# Fitting a nanobody to a proline loop of cytochrome c

A proline sits in a loop on the surface of cytochrome c from Phaeovulum sp., offering a rigid, nonpolar ring for a binder to rest against. This loop and a neighboring helical stretch form the site for a 115-residue nanobody. All structures and mutation effects described here are computed, not measured.

Target sequence: MLFAACFTALSATTVVAAPGGSAATAWFTEAQADQGQRTFVANCVACHGTSMYSIFRRYATAERYFNFISGSMPKHLPGSLPEPEYLGIVAFMLRTTGFPAGETALTSERVLLRQIHPADGLAK

Starting nanobody: EVQLVESGGGLVQAGESLRLSCAASGSLAGADIAGWYRQPPGKQREGVAAIFKDGKLSYAESVKGRFAISKANAKNTVYLQMNSLRPEDTAVYYCKVFLSGRNYWGQGTQVTVSS

A model of the two together, with the target as the first chain:
Amino acid sequence: MLFAACFTALSATTVVAAPGGSAATAWFTEAQADQGQRTFVANCVACHGTSMYSIFRRYATAERYFNFISGSMPKHLPGSLPEPEYLGIVAFMLRTTGFPAGETALTSERVLLRQIHPADGLAK
Amino acid sequence: EVQLVESGGGLVQAGESLRLSCAASGSLAGADIAGWYRQPPGKQREGVAAIFKDGKLSYAESVKGRFAISKANAKNTVYLQMNSLRPEDTAVYYCKVFLSGRNYWGQGTQVTVSS
Repeated sequence: MLFAACFTALSATTVVAAPGGSAATAWFTEAQADQGQRTFVANCVACHGTSMYSIFRRYATAERYFNFISGSMPKHLPGSLPEPEYLGIVAFMLRTTGFPAGETALTSERVLLRQIHPADGLAK
Repeated sequence: EVQLVESGGGLVQAGESLRLSCAASGSLAGADIAGWYRQPPGKQREGVAAIFKDGKLSYAESVKGRFAISKANAKNTVYLQMNSLRPEDTAVYYCKVFLSGRNYWGQGTQVTVSS
């Protein structure tokens, strides 16, 4: 069939942007991102506000972002949050910058995180 | 790449002391942060102490005054002196180094404090 659009060559399909690159895969669950939002608000917003979204998108990989926050934040005792809370923050950043959620949780496996490129998200 | 190996754990009685060592396979002089973490039985891993590149120290409230972190760059080793040990200090203790944008973890050493 013939996907002939009444609107000539501009079939409705051309107005919907699809996720590209690493944003075509669901790397985290909604539950992780929800937890990460709570963790971010409780531990990060007072100092960073919401400007962190644009900073996140400039990282080459989500793994580099994860390493930075888990290695150096919060300032008073770096790395003091449980690892799932840092993974939640990454999931929250991915969701906020346009990555889809799915059924498989984000894990600390470094190889998996190295396949995630924050710039691939469909920014709001 | 840095490998970290902890040692000095063991079984001790409450009130006693232990000194943990974390030997690194390479230089720690460039490390932004080195630290000790612990995982008590049935609980999540928690921060214990950190030493920054500039020599600044940070401690969890539960260990202040009892524990002391130090670093000997000439020996590529991070230490945790643990005094006045309590049963609640029982945990697997991990060394971590944040170096060149990466976290390096040791395999952990068991500390058990009996009453």

Numbering is sequential along each chain, not by an antibody scheme. The proline is target P78, and binder I33 and F52 pack against it. Framework Y37 hydrogen-bonds to its backbone, while framework Q44 touches target P82. The binder's CDR3 lies along the helical stretch between target N67 and S72. Each step mutates the parent sequence, meaning the best design so far, and is compared with it.

## Where CDR3 and CDR2 meet the helix and loop

Step 1 is F98T, which is predicted to bind less favorably than the parent sequence. Binder F98, in CDR3, packs against target F68 and G71, whereas the threonine variant has no reliable pose. Glycine leaves the helix backbone exposed, and a broad ring probably covers it better than a short side chain. F98 stays.

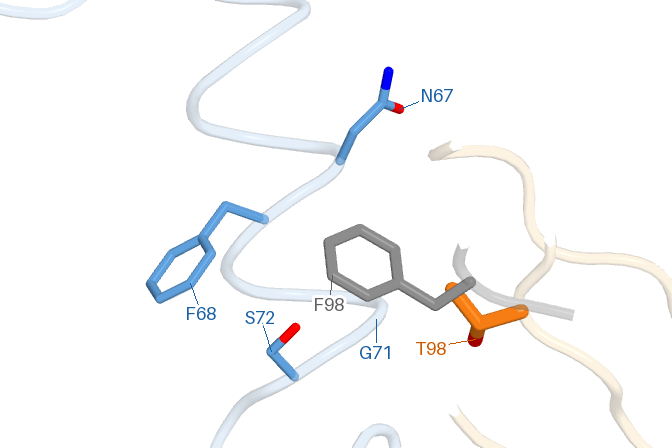
F98T beside target N67, F68, G71 and S72, with the old side chain gray, the new one orange and target residues blue. Throughout, dashed lines are the polar contacts of just the one model drawn; some don't hold up in repeat predictions, and the text doesn't count them.

If you make A50E in CDR2 for step 2, predicted binding goes down. The alanine only grazes target L77 and P78, and with glutamate the complex cannot be placed confidently. A larger, charged group likely fits poorly beside these nonpolar residues, so A50 remains.

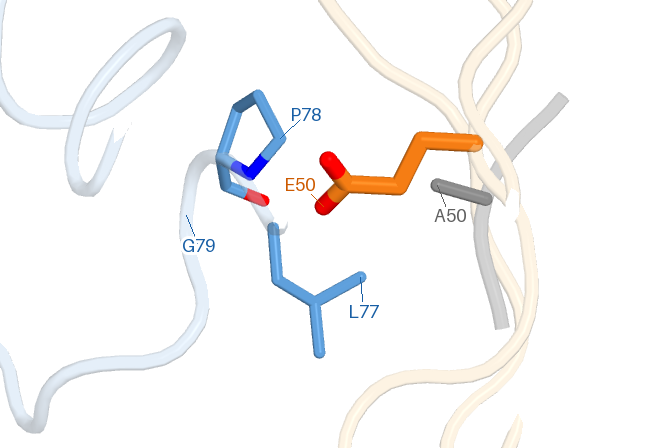
A50E near target L77, P78 and G79.

For the R102D variant of step 3, the interface is predicted to bind better. This CDR3 arginine sits near the like charge of target R110. Aspartate instead forms a salt bridge with target R64 and a hydrogen bond to N67, though it lies close to acidic E63. The charge reversal appears to suit this arginine-bearing patch, and R102D enters the parent sequence.

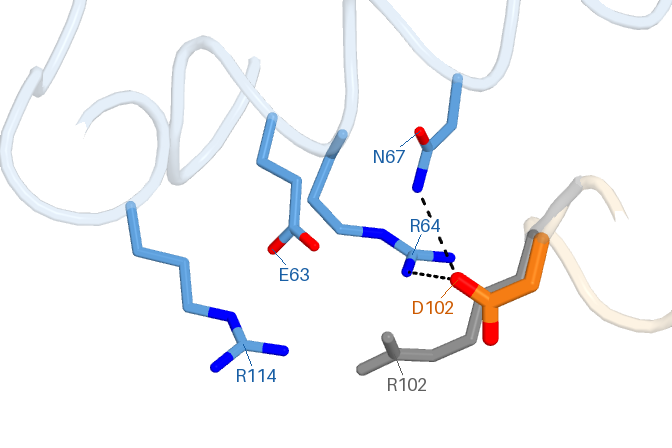
R102D with target E63, R64, N67 and R114.

Step 4, K96Q, is expected to weaken binding sharply. The CDR3 lysine hydrogen-bonds to the backbone of target S70, and the glutamine variant finds no dependable pose. Backbone carbonyls near the end of a helix favor a positive partner, which may be why a shorter, neutral donor is no substitute. K96 is kept.

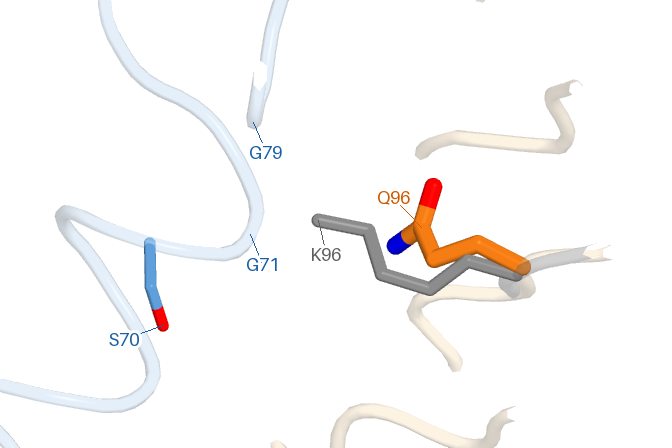
K96Q, laid onto the earlier design's pose, with target S70, G71 and G79.

The modelled outcome of step 5, F98S, is a large loss of binding. In the current parent, F98 rests on target F68, G71 and S72. Serine offers almost no nonpolar surface to cover them, a likely reason its pose is uncertain. The mutation is dropped.

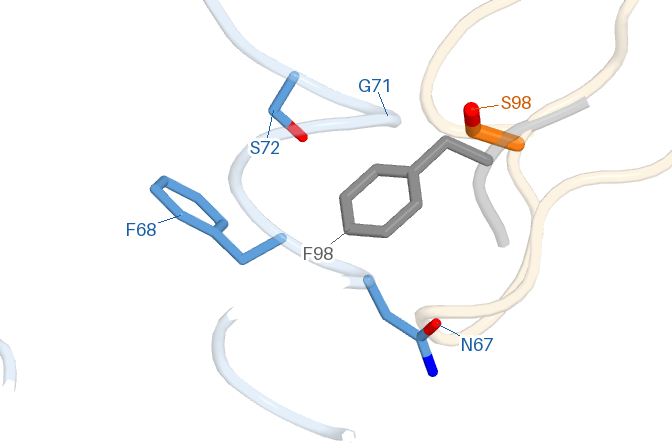
F98S with target N67, F68, G71 and S72.

In step 6, the F98L variant is predicted to bind far less favorably than its parent. Leucine is hydrophobic, yet it yields no trustworthy pose in place of the packing on target F68, G71 and S72. Together with threonine and serine, this suggests that the ring's size and flat shape matter. F98 is retained.

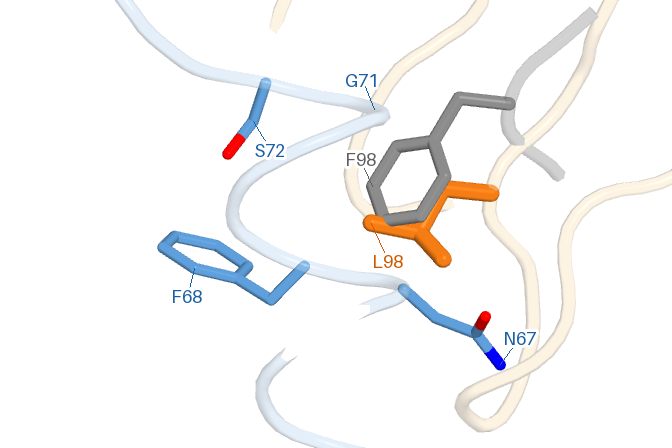
F98L against target N67, F68, G71 and S72.

## The CDR1 contact and the surrounding edges

If you make I33V in step 7, predicted binding stays about where it was. Binder I33, in CDR1, packs on target S72 and P78, and valine keeps both contacts, while binder F52 picks up packing on target K75. Isoleucine's extra carbon seems dispensable, but with no clear gain the parent keeps I33.

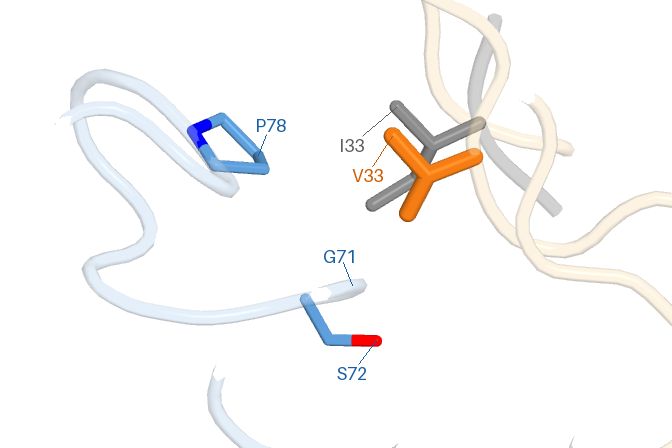
I33V with target G71, S72 and P78.

For step 8, Y59I, the computed interface binds much as before. This CDR2 tyrosine only brushes target L77, and isoleucine makes no consistent contact. There is apparently little to lose here, and the parent is unchanged.

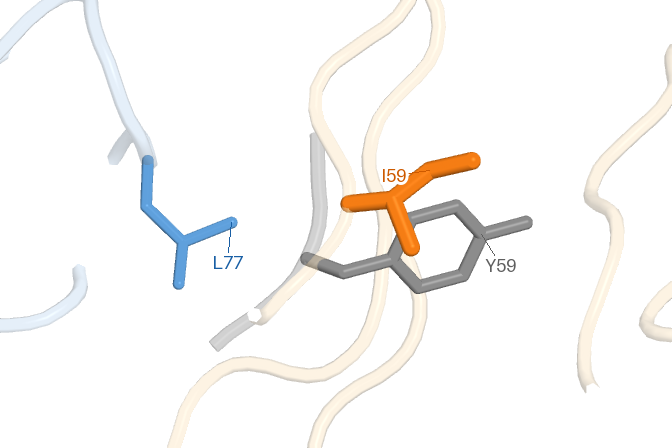
Y59I near target L77.

Step 9, I33L, is expected to weaken binding greatly. The isoleucine's packing on target S72 and P78 gives way to an unresolved pose. Leucine has the same atoms but branches one carbon farther from the backbone, so shape is the probable cause. I33 stays.

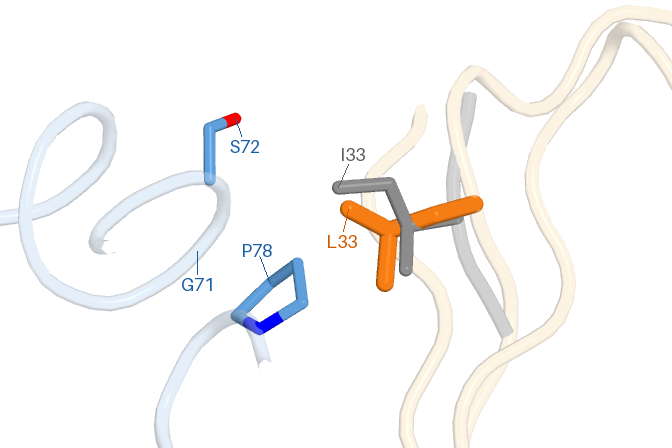
I33L with target G71, S72 and P78.

The predicted outcome of step 10, G101Y in CDR3, is no real change in binding. The glycine backbone hydrogen-bonds to target R64 and N67. Tyrosine keeps the N67 bond and trades the other for packing on R64 and F68, while binder D102 gains a salt bridge with target R110. Gains and losses may cancel, and G101 remains.

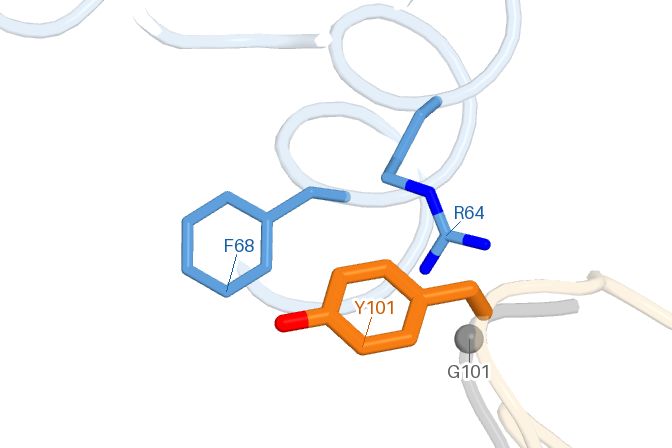
G101Y with target R64 and F68.

In the modelled complex, step 11's I33A variant is predicted to bind far less favorably than the parent sequence. Isoleucine reaches target S72 and P78, but a lone methyl group is probably too short to do so, and no convincing pose emerges. Alanine is not adopted.

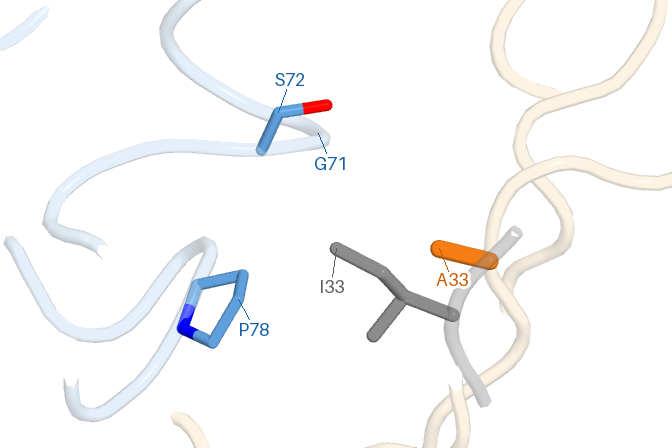
I33A with target G71, S72 and P78.

## CDR1 and CDR2 around the proline

If you make F52K in step 12, predicted binding goes up. The CDR2 phenylalanine packs on target P78, whereas lysine hydrogen-bonds to the backbone of target K75. Binder D102 also gains a salt bridge with target R110. A flexible donor may suit the loop backbone better than a ring suits the proline, although the distant change could contribute. The parent sequence now carries F52K/R102D.

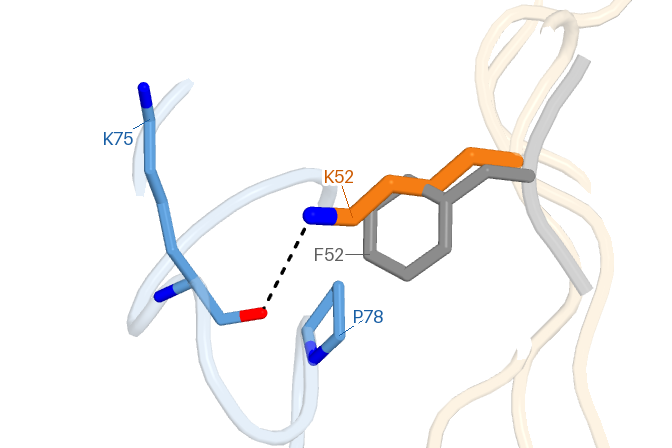
F52K with target K75 and P78.

Step 13 tries I33L on this new parent, and the interface is predicted to bind worse. This time leucine can be placed: it keeps isoleucine's contact with target P78 but loses S72. Its branching again seems a poor fit, and it is set aside.

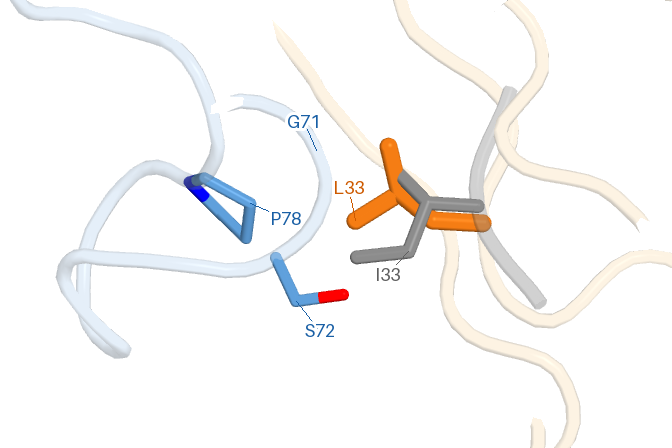
I33L in the K52 background, with target G71, S72 and P78.

I33K, in step 14, is expected to weaken binding severely. Where isoleucine packs on target S72 and P78, lysine gives no settled arrangement. A long, charged side chain is presumably hard to accommodate against the proline ring. The parent keeps isoleucine.

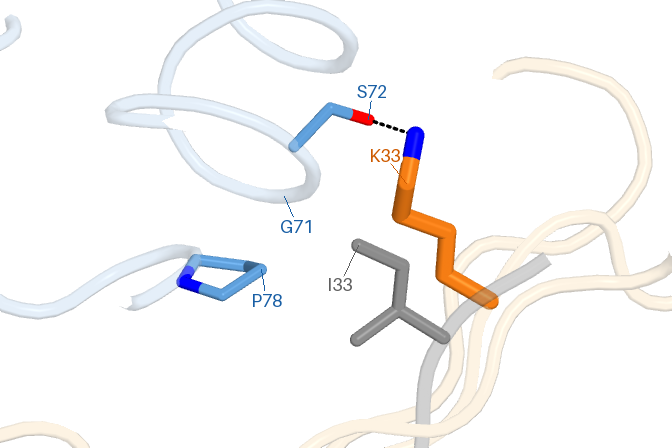
I33K with target G71, S72 and P78.

Step 15 returns to I33V, and the computed outcome is a gain in binding. Valine holds target P78 and gives up S72, just as leucine did, so the contacts alone do not explain the result. Valine shares isoleucine's branching next to the backbone, and its smaller size may fit better once position 52 is lysine. A mutation that was neutral earlier can thus help in a new background, and I33V joins the parent sequence.

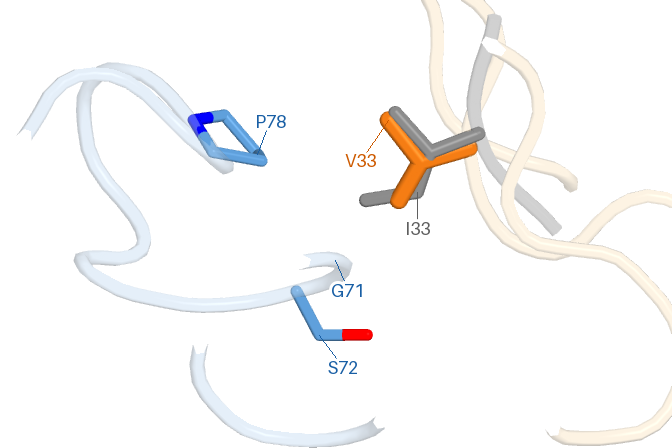
I33V in the K52 background, with target G71, S72 and P78.

## Polar contacts of CDR3 and CDR2

In step 16, the D102E variant is predicted to bind about as favorably as its parent. Glutamate loses aspartate's salt bridge with target R64 and hydrogen bond to N67, and remains near E63. This suggests that the earlier gain owes more to replacing a positive charge with a negative one than to those particular bonds. D102 stays.

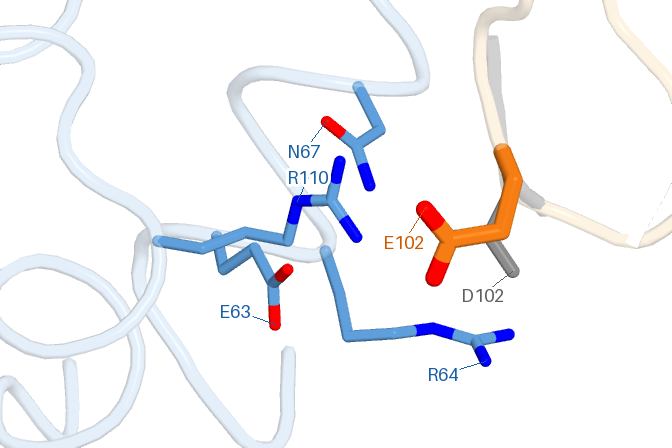
D102E with target E63, R64, N67 and R110.

If you make S100L in CDR3 for step 17, modelled binding holds roughly steady. Serine and leucine both make only glancing contact with target R64, so the added nonpolar surface probably has nothing to cover. The parent retains S100.

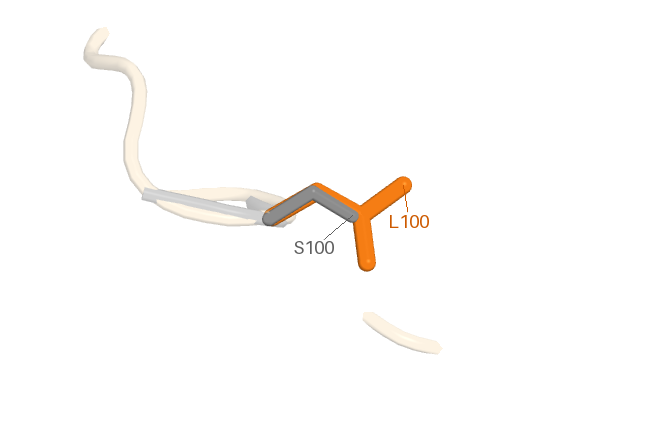
S100L, with no target residue close enough to be drawn.

For step 18, N103K, the interface is predicted to bind far worse. The CDR3 asparagine hydrogen-bonds to target S70 and to the backbone of N67. Lysine keeps a bond to S70 and packs on N67, S70 and G71, but loses the backbone bond. The extra packing apparently cannot replace a compact, well-placed amide, and N103 is kept.

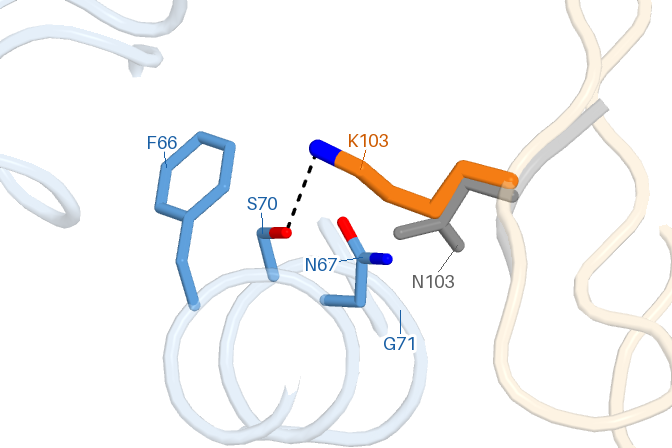
N103K with target F66, N67, S70 and G71.

Step 19, S58T in CDR2, is expected to leave binding essentially as is. Serine hydrogen-bonds to the backbone of target H76 and packs on L77, while threonine packs on both without the bond. The exchange seems about even, and S58 remains.

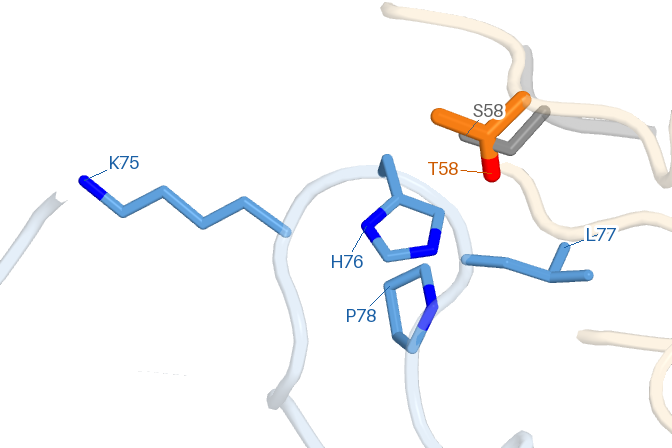
S58T with target K75, H76, L77 and P78.

## The interface as a whole

The best design carries I33V/F52K/R102D. It is predicted to bind far better than the starting nanobody, with moderate confidence in the modelled interface.

Final nanobody: EVQLVESGGGLVQAGESLRLSCAASGSLAGADVAGWYRQPPGKQREGVAAIKKDGKLSYAESVKGRFAISKANAKNTVYLQMNSLRPEDTAVYYCKVFLSGDNYWGQGTQVTVSS

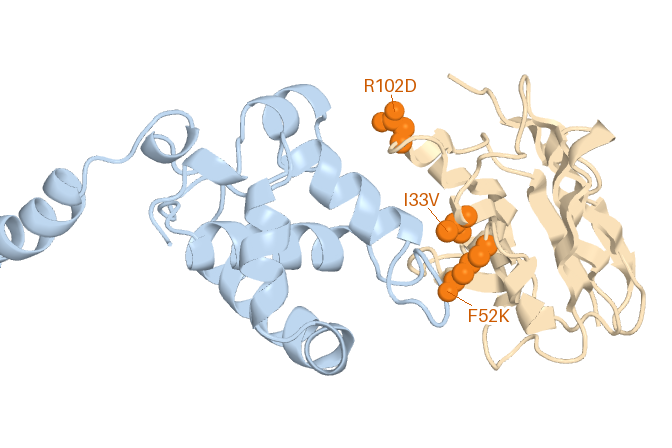
The final complex, with the target pale blue, the binder pale orange and the side chains that differ from the start as orange spheres.

Along the target helix, the predictions favor an aromatic ring at binder position 98, covering target N67, F68, G71 and S72. They also favor lysine at 96 and asparagine at 103, both bonded to target backbone. Every substitution tried at these three positions lowers predicted binding. Near target R64 and R110, binder position 102 does better with an acid, either aspartate or glutamate, than with arginine.

Around target P78, the predictions favor a nonpolar, beta-branched residue at binder position 33, preferably valine when lysine at 52 reaches the backbone of target K75. Binder A50 and the untested framework residues Y37 and Q44 also hold this loop. Binder positions 58, 59, 100 and 101 tolerate the changes tried, without a predicted gain. The choices to avoid are charge at 33 or 50, leucine or alanine at 33, a smaller, nonaromatic residue at 98, and giving up the backbone hydrogen bonds made by 96 and 103.